# Minibinder variants against an Acinetobacter 4'-phosphopantetheinyl transferase domain

The surface covered by the binder ran from a strand bearing acidic residues, across a helical patch rich in aromatic side chains, to a rim of polar and loop residues. It belonged to a 4'-phosphopantetheinyl transferase domain-containing protein from Acinetobacter, and the binder was a 63-residue miniprotein. All structures and effects described here came from computation, not from experiment.

Target sequence: MNQYIICHGIDLLDLEDFSKIFNNFPKQFKNVYFTKKEQSLVKDNINKVEKFSSRFAVKEAVMKALKVGWGNGVAFTDIEVITEPSGSLSIELHRKLKEIQMERGIKSWCVSTSHSRTTVIASVIGSSA

Starting binder: VKIKFLNVPELKRQARIASRNVERVARSGESSGKELAEATDEYEYWIGALYAKEGMEKYRARR

Structure prediction before any mutation:
């Protein structure tokens, strides 16, 4: 009981709407919202949209958890979603968001995602340890 | 790098500049096909970024 929850964020995405926006200009979409590392880890054309949508939802969930807005020196690429060898997801924050994380005493993130055929959900919990 | 920090109004301005450059090159008569292709590629770069960012912002605003 030396650890406690500091923040929680959740985001819900419609896959069809995300897919339409993503697929019209996929190269530019990826470059606006994802790091080169994130892009390199998604190679499956069949599951590509779902994988990018889940990572987009994680980034949105993190911003909700931190209660910060996009802009003013904060970009989607400042939240890097790491795919672990196990397949599970973790989060690395950069620049201003990393500073906020440290100021609030957030030491770790728990990340969970799920999807149906139509919907993606992401949940993130920042905790003290 | 630069594209990830631009807001929608800034992306619109860049797309407009690139669009006008395509028109200038196309009307020149002295420009090469390579120059037109390069101008067109630059326009597609900006319009694609604009579509991605504006599209997601509009989607998020409607939720």
């Amino acid at each position: 009981m030396n650890q406690y929850i500091i923040c929680h964020g959740i985001d819900l995405l419609d896959l069809e709407d995300f897919s339409k926006i993503f697929n019209n200009f996929p190269k530019q979409f990826k470059n606006v919202y994802f790091t080169k590392k994130e892009q390199s880890l998604v190679k499956d054309n069949i599951n590509k949209v779902e994988k990018f949508s889940s990572r987009f939802a994680v980034k949105e969930a993190v911003m909700k958890a931190l209660k910060v807005g996009w802009g003013n020196g904060v970009a989607f690429t400042d939240i890097e979603v790491i795919t672990e060898p196990s397949g599970s997801l973790s989060i690395e924050l950069h620049r201003k968001l990393k500073e906020i994380q440290m100021e609030r005493g957030i030491k770790s993130w728990c990340v969970s995602t799920s999807h149906s055929r139509t919907t993606v959900i992401a949940s993130v919990i920042g905790s003290s340890a | 790098v630069k594209i990830k920090f631009l807001n929608v109004p800034e992306l619109k301005r860049q797309a407009r500049i690139a669009s006008r450059n395509v028109e200038r090159v196309a009307r020149s008569g002295e420009s090469s096909g390579k120059e037109l292709a390069e101008a067109t590629d630059e326009y597609e770069y900006w319009i694609g970024a604009l579509y991605a960012k504006e599209g997601m912002e509009k989607y998020r605003a409607r939720r």

The binder's second helix laid Tyr51, Ala52 and Met56 on the aromatic patch and Tyr59 on the strand. Arg63 reached the same strand from the C-terminal tail, while a loop near the N-terminus met the rim.

## The second helix and the N-terminal loop

Candidate 1 carried K53R, at a helix position where the binder's lysine only grazed target Tyr33. It underperformed the starting design in silico. The arginine lay against target Trp70, but its larger charged group may have cost more to accommodate than that contact returned. The start remained the working design.

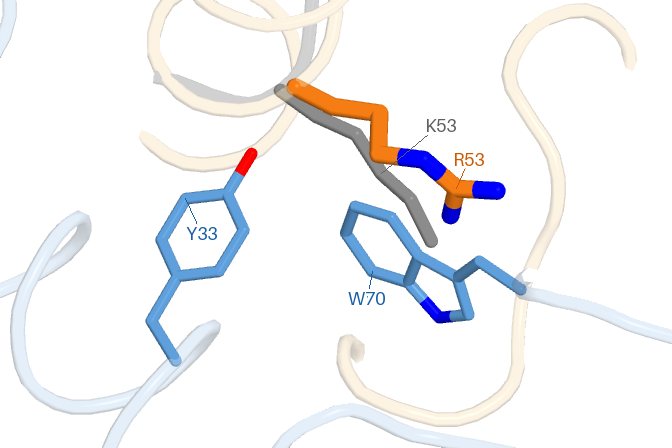
K53R beside target Tyr33 and Trp70, with the old side chain in gray, the new one in orange and target residues in blue. Throughout, dashed lines are the polar contacts of just the one model drawn; some don't hold up in repeat predictions, and the text doesn't count them.

Candidate 2 combined F5D and Y45K. In the binder's loop, Phe5 had rested on target Ala75 and Arg95, while Tyr45 in the helix had brushed target Gln28. The predicted effect was positive, and both edits entered the working design. Asp5 formed a salt bridge with Arg95, and Lys45 stayed marginal to Gln28. The binder lost its Ile3 contact with target Val32 and a hydrogen bond from its Glu44 backbone to Gln28. Charge pairing was a plausible source of the gain, although neither edit was tested alone.

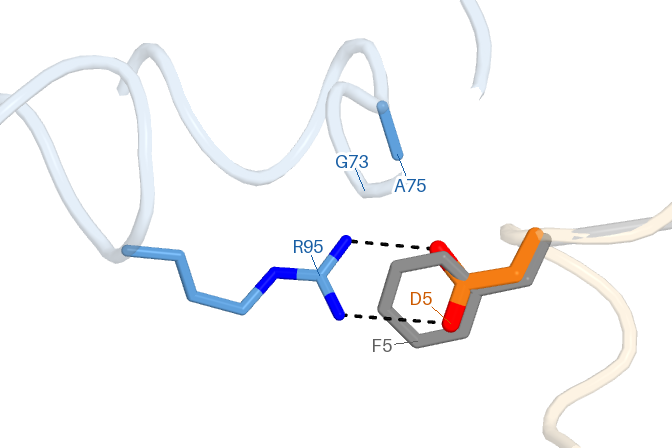
F5D with target Gly73, Ala75 and Arg95.

## The acidic strand and the aromatic patch

Candidate 3 paired K4L with Y59L. Binder Lys4 had leaned on target Thr77, and Tyr59 had covered target Leu13, Asp14 and Asp17 while hydrogen bonding to the Asp14 backbone. The variant was predicted to bind far more weakly than the working design and was dropped. It could not be placed reliably on the target. Both leucines removed polar groups from partly polar surroundings, so either could have been responsible.

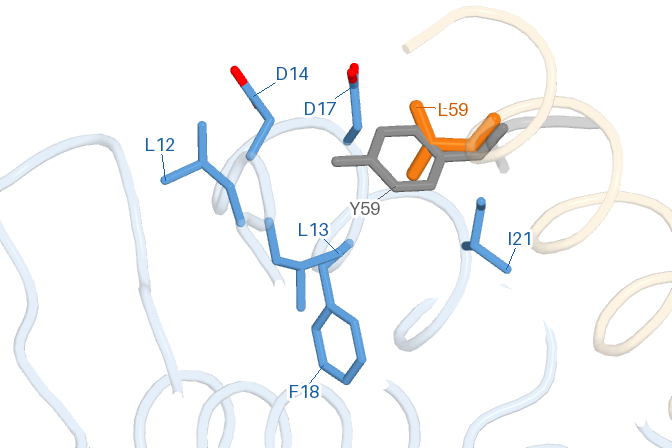
Y59L near target Leu13, Asp14, Asp17 and their neighbors.

Candidate 4 made the edit M56F, where the binder's methionine had nestled among target Phe18, Ile21, Phe29, Tyr33 and Phe56. The predicted effect was strongly negative, and no dependable binding arrangement emerged. A flexible methionine can bend to fit between aromatic rings, which a rigid phenyl group probably could not do here.

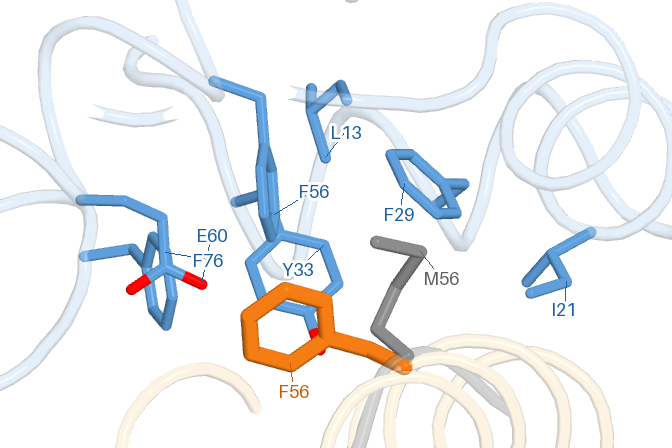
M56F laid onto the earlier design's pose, among target residues including Ile21, Phe29, Tyr33 and Phe56.

Candidate 5 introduced A49I and R63S. Binder Ala49 had lightly touched target Gln28 and Val32. Arg63 had made a salt bridge with target Asp11 and a hydrogen bond to the Leu12 backbone, close to the like charge of target Lys64. The pair underperformed heavily in silico. Ile49 packed against Gln28 and Val32, but Ser63 held no lasting contact, the binder shifted, and its Lys4 left target Thr77. Losing the tail's charged anchor may have been the cause, though the bulkier Ile49 could also have displaced the helix.

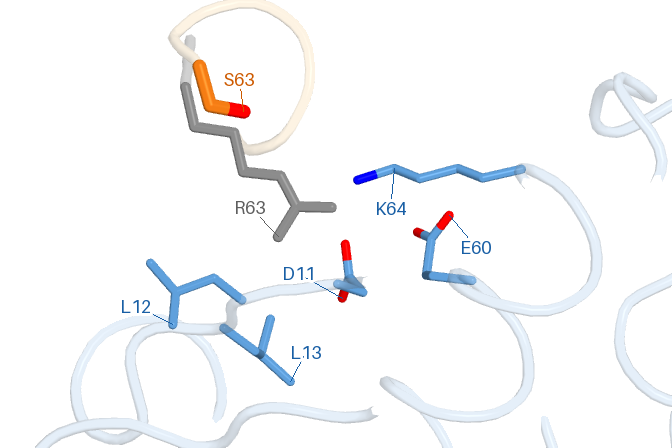
R63S with target Asp11, Leu12, Leu13, Glu60 and Lys64.

In candidate 6, D5W replaced the binder's salt-bridge partner for target Arg95, and M56L replaced the methionine in the aromatic patch. Predicted binding was much weaker, with no trustworthy model of the complex. Tryptophan could not supply the negative charge, and branched leucine may have fitted the patch poorly, but the two effects could not be separated.

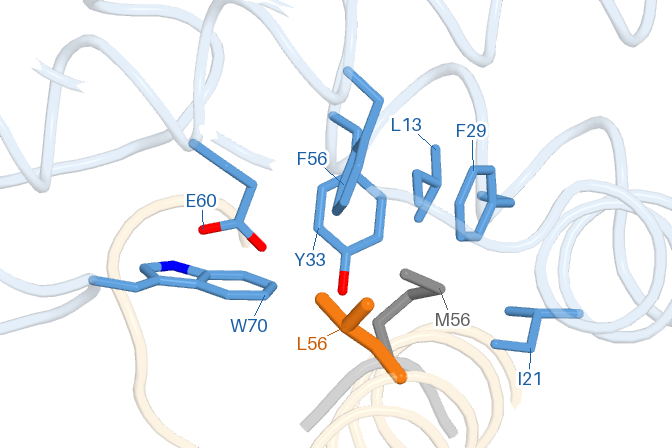
M56L among target residues including Ile21, Phe29, Tyr33 and Phe56.

## The rim and the edges of the patch

Candidate 7 joined D5Q to A49M, changing the aspartate paired with target Arg95 and the alanine that skimmed target Gln28 and Val32. It underperformed the working design by a wide margin in silico. Gln5 made only faint contact with target Ala75 and Arg95, while Met49 settled against Gln28 and Val32. The lost salt bridge offered one explanation and crowding at position 49 another.

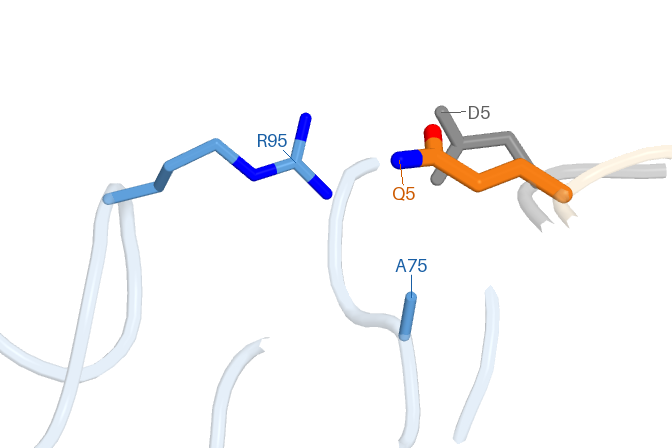
D5Q beside target Ala75 and Arg95.

Candidate 8 carried K4N and G55W. The binder's Lys4 had contacted target Thr77, and Gly55 in the helix had lain just within reach of target Ile21. The predicted effect was large and negative, and the binder's placement became uncertain. Asparagine may have been too short for the rim, or tryptophan too large for the space beneath the helix.

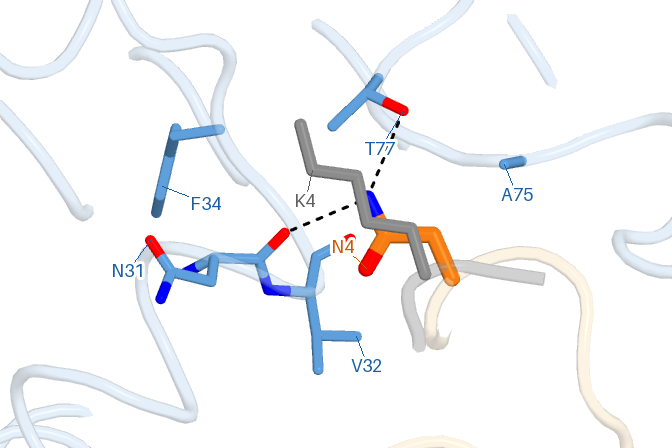
K4N near target Asn31, Val32, Phe34, Ala75 and Thr77.

Candidate 9 tested K4L alone, again removing the lysine that lay on target Thr77. It was predicted to bind far more weakly and gave no reliable pose. This edit was therefore enough for a loss like that of candidate 3, which left the cost of Y59L unknown. The rim seemed to prefer a long side chain with a polar tip over a branched hydrocarbon.

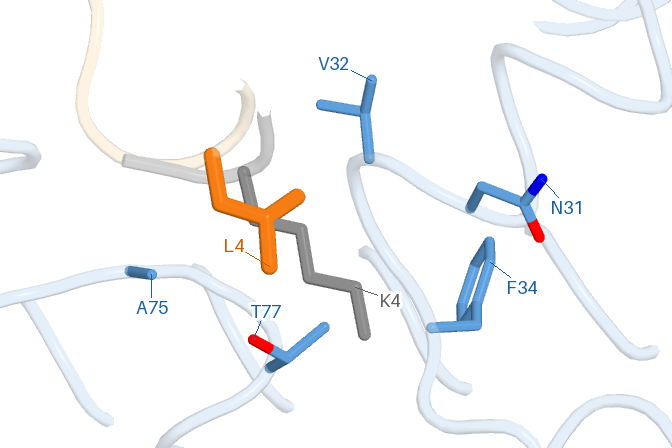
K4L near target Asn31, Val32, Phe34, Ala75 and Thr77.

Candidate 10 used I47V to shorten a binder helix residue that packed against target Phe25. The predicted effect was about neutral, and isoleucine was retained. Valine scarcely reached the ring, suggesting that the isoleucine's contact had contributed little.

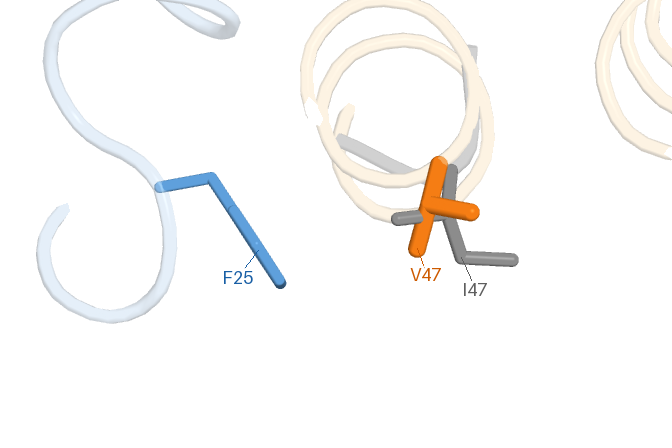
I47V next to target Phe25.

Candidate 11 exchanged the binder's lysine on target Thr77 through K4Q. It outperformed the working design in silico, and the edit was carried forward. Gln4 kept the Thr77 contact, added packing with target Val32 and hydrogen bonded to the backbone of target Asn31. Glutamine probably offered a suitable mix of reach and polarity, with an amide that leucine lacks and one more methylene than asparagine.

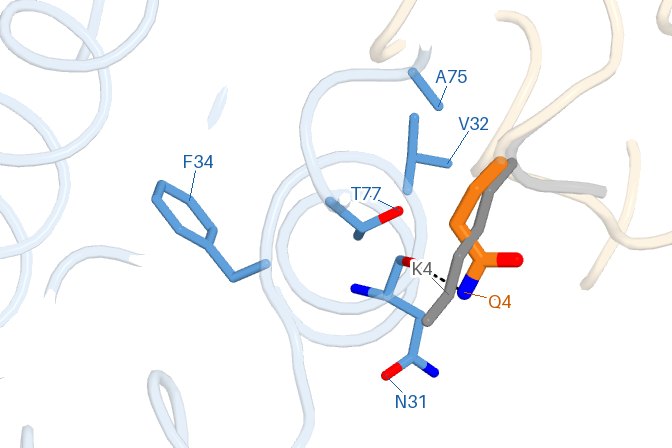
K4Q with target Asn31, Val32, Phe34, Ala75 and Thr77.

## The helix face along Phe25 and Tyr33 of the target

Candidate 12 added a methyl group with G48A, where the binder's glycine had made slight contact with target Phe25 and Gln28. The predicted effect was strongly negative, and the complex could not be modelled with confidence. Although alanine usually stabilizes a helix, this one may have passed too close to the target to leave room for a side chain.

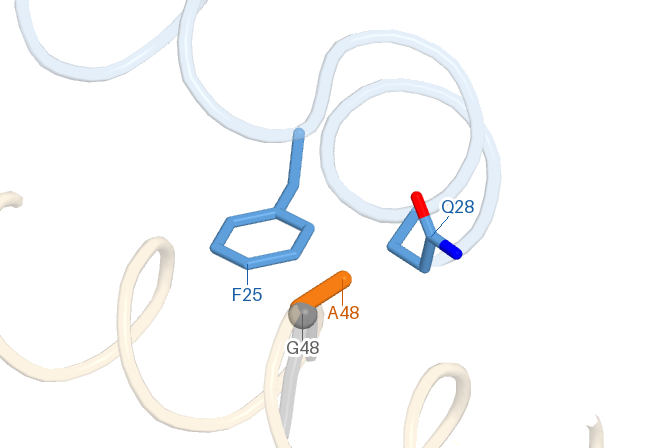
G48A laid onto the earlier design's pose, beside target Phe25 and Gln28.

Candidate 13 made the edit K53Y at the binder lysine that grazed target Tyr33. It underperformed severely in silico and had no convincing bound position. Together with K53R, this hinted that broad, flat end groups fitted poorly here, though the lysine's sparse contacts did not explain so large a loss.

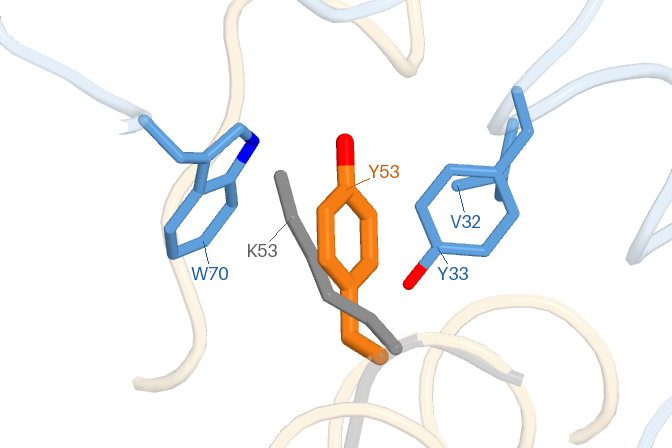
K53Y with target Val32, Tyr33 and Trp70.

Candidate 14 carried I47Y, replacing the binder isoleucine that rested on target Phe25. It was predicted to bind more tightly and became the working design. Tyr47 packed against the same residue and gained no new partner. Since trimming to valine had changed little, the benefit probably came from a better contact between two aromatic rings than either aliphatic side chain could make.

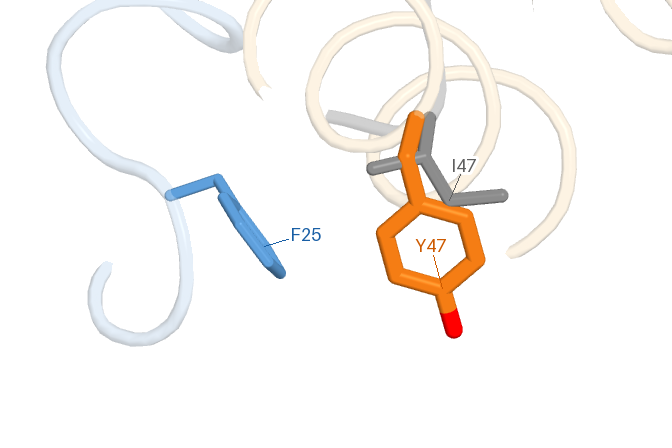
I47Y next to target Phe25.

## The helix end and the C-terminal tail

Candidate 15 combined E30A and G55S. Glu30, in a binder loop, had no consistent contact with the target, and Gly55 had only approached target Ile21. Predicted binding was essentially unchanged, so neither edit was kept. Ala30 remained out of contact, while Ser55 packed against Ile21. A small side chain seemed tolerable at position 55, without an evident benefit.

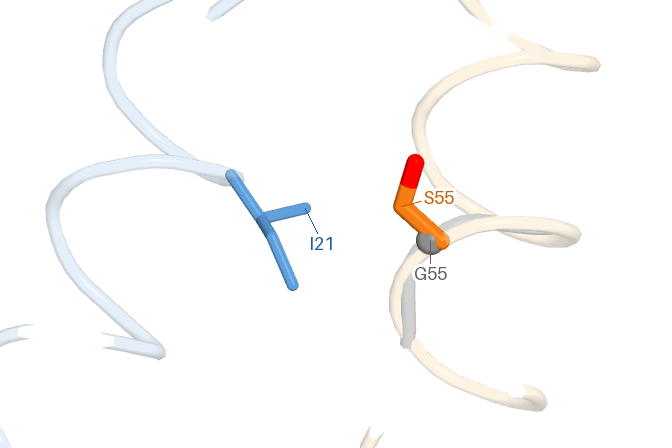
G55S beside target Ile21.

Candidate 16 tested R63K. In the working design, the arginine formed salt bridges with target Asp11 and Glu60, hydrogen bonded to the Leu12 backbone and sat near target Lys64. The variant performed about equally in silico, and arginine stayed. Lys63 preserved the Asp11 and Leu12 interactions, but lost both the Glu60 bridge and the proximity to Lys64. Those two changes may have offset each other.

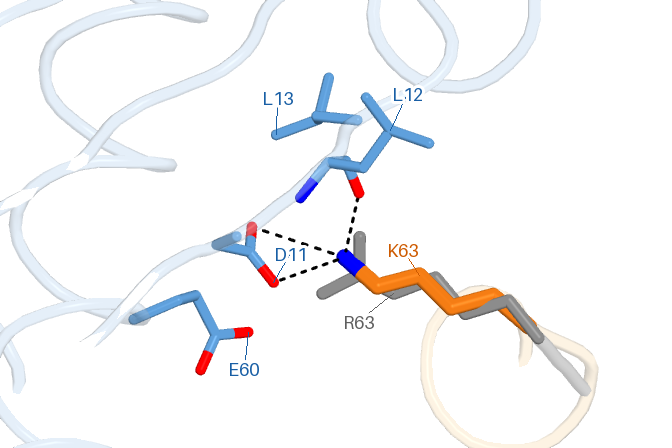
R63K with target Asp11, Leu12, Leu13 and Glu60.

Candidate 17 applied G55W alone to the binder glycine bordering target Ile21. It was predicted to bind much more weakly, even though Trp55 packed against target Phe18, Ile21, Phe29 and Phe56. The binder also gained a hydrogen bond from its Ala52 backbone to target Tyr33 and a salt bridge from Arg62 to target Asp17. However, its Met56 traded target Phe18 for Phe76, Gln4 left target Thr77, and the Glu44 backbone lost its bond to target Gln28, which the working design had regained. The indole probably competed with Met56 for the patch and disturbed the fit along the interface.

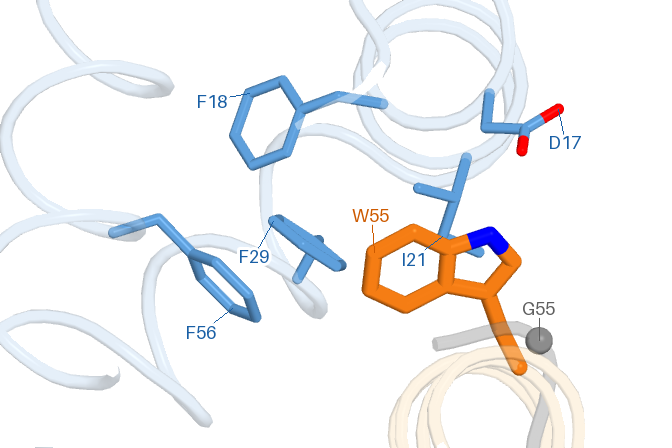
G55W among target Asp17, Phe18, Ile21, Phe29 and Phe56.

Candidate 18 paired A52S with Y59F. Binder Ala52 had sat on target Phe29, and Tyr59 had lain across target Leu13, Asp14 and Asp17, bonded to the Asp14 backbone. The predicted effect was negative, and the edits were set aside. Both new residues kept their packing partners, but Phe59 lacked the hydrogen bond. That loss could have explained the result, as could placing a polar serine against Phe29.

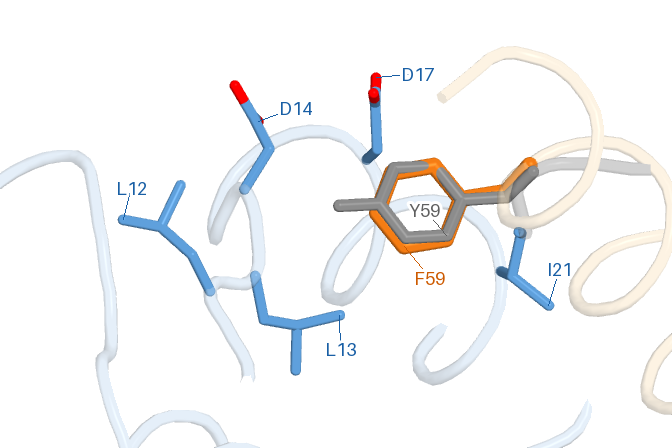
Y59F with target Leu12, Leu13, Asp14, Asp17 and Ile21.

## The interface as a whole

Candidate 14 was the best design overall. It carried K4Q, F5D, Y45K and I47Y, far outperformed the start in silico, and had a confidently predicted interface.

Final binder: VKIQDLNVPELKRQARIASRNVERVARSGESSGKELAEATDEYEKWYGALYAKEGMEKYRARR

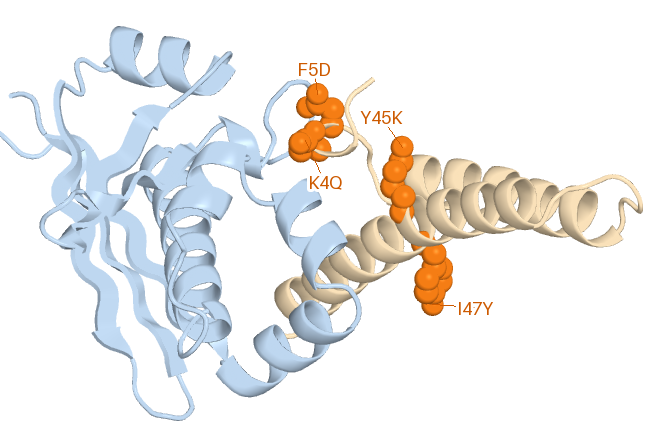
The whole final complex, with the target in pale blue, the binder in pale orange and the side chains that differ from the start as orange spheres.

On the target's aromatic patch, the predictions favored a helix with flexible Met56 at the center and an aromatic residue at position 47 against target Phe25. Binder Ala52 covered target Phe29, and Tyr51, which was never varied, packed on target Ile21, Asn24 and Phe25 and hydrogen bonded to Asn24. Toward the acidic strand, the favored design kept Tyr59 with its hydroxyl, the unvaried Arg60 opposite target Glu60, and a positive charge at position 63, where lysine served about as well as arginine. At the rim, it used Gln4 to reach the backbone of target Asn31 and Asp5, introduced together with Lys45, to pair with target Arg95.

The predictions disfavored leucine at binder position 4, even an alanine in place of Gly48, arginine or tyrosine in place of Lys53, tryptophan at 55 and phenylalanine at 56. Larger residues at 49 remained suspect, though they were never tested alone. Overall, they favored matched polar partners at both ends of the interface and small residues where the helix ran close to the target.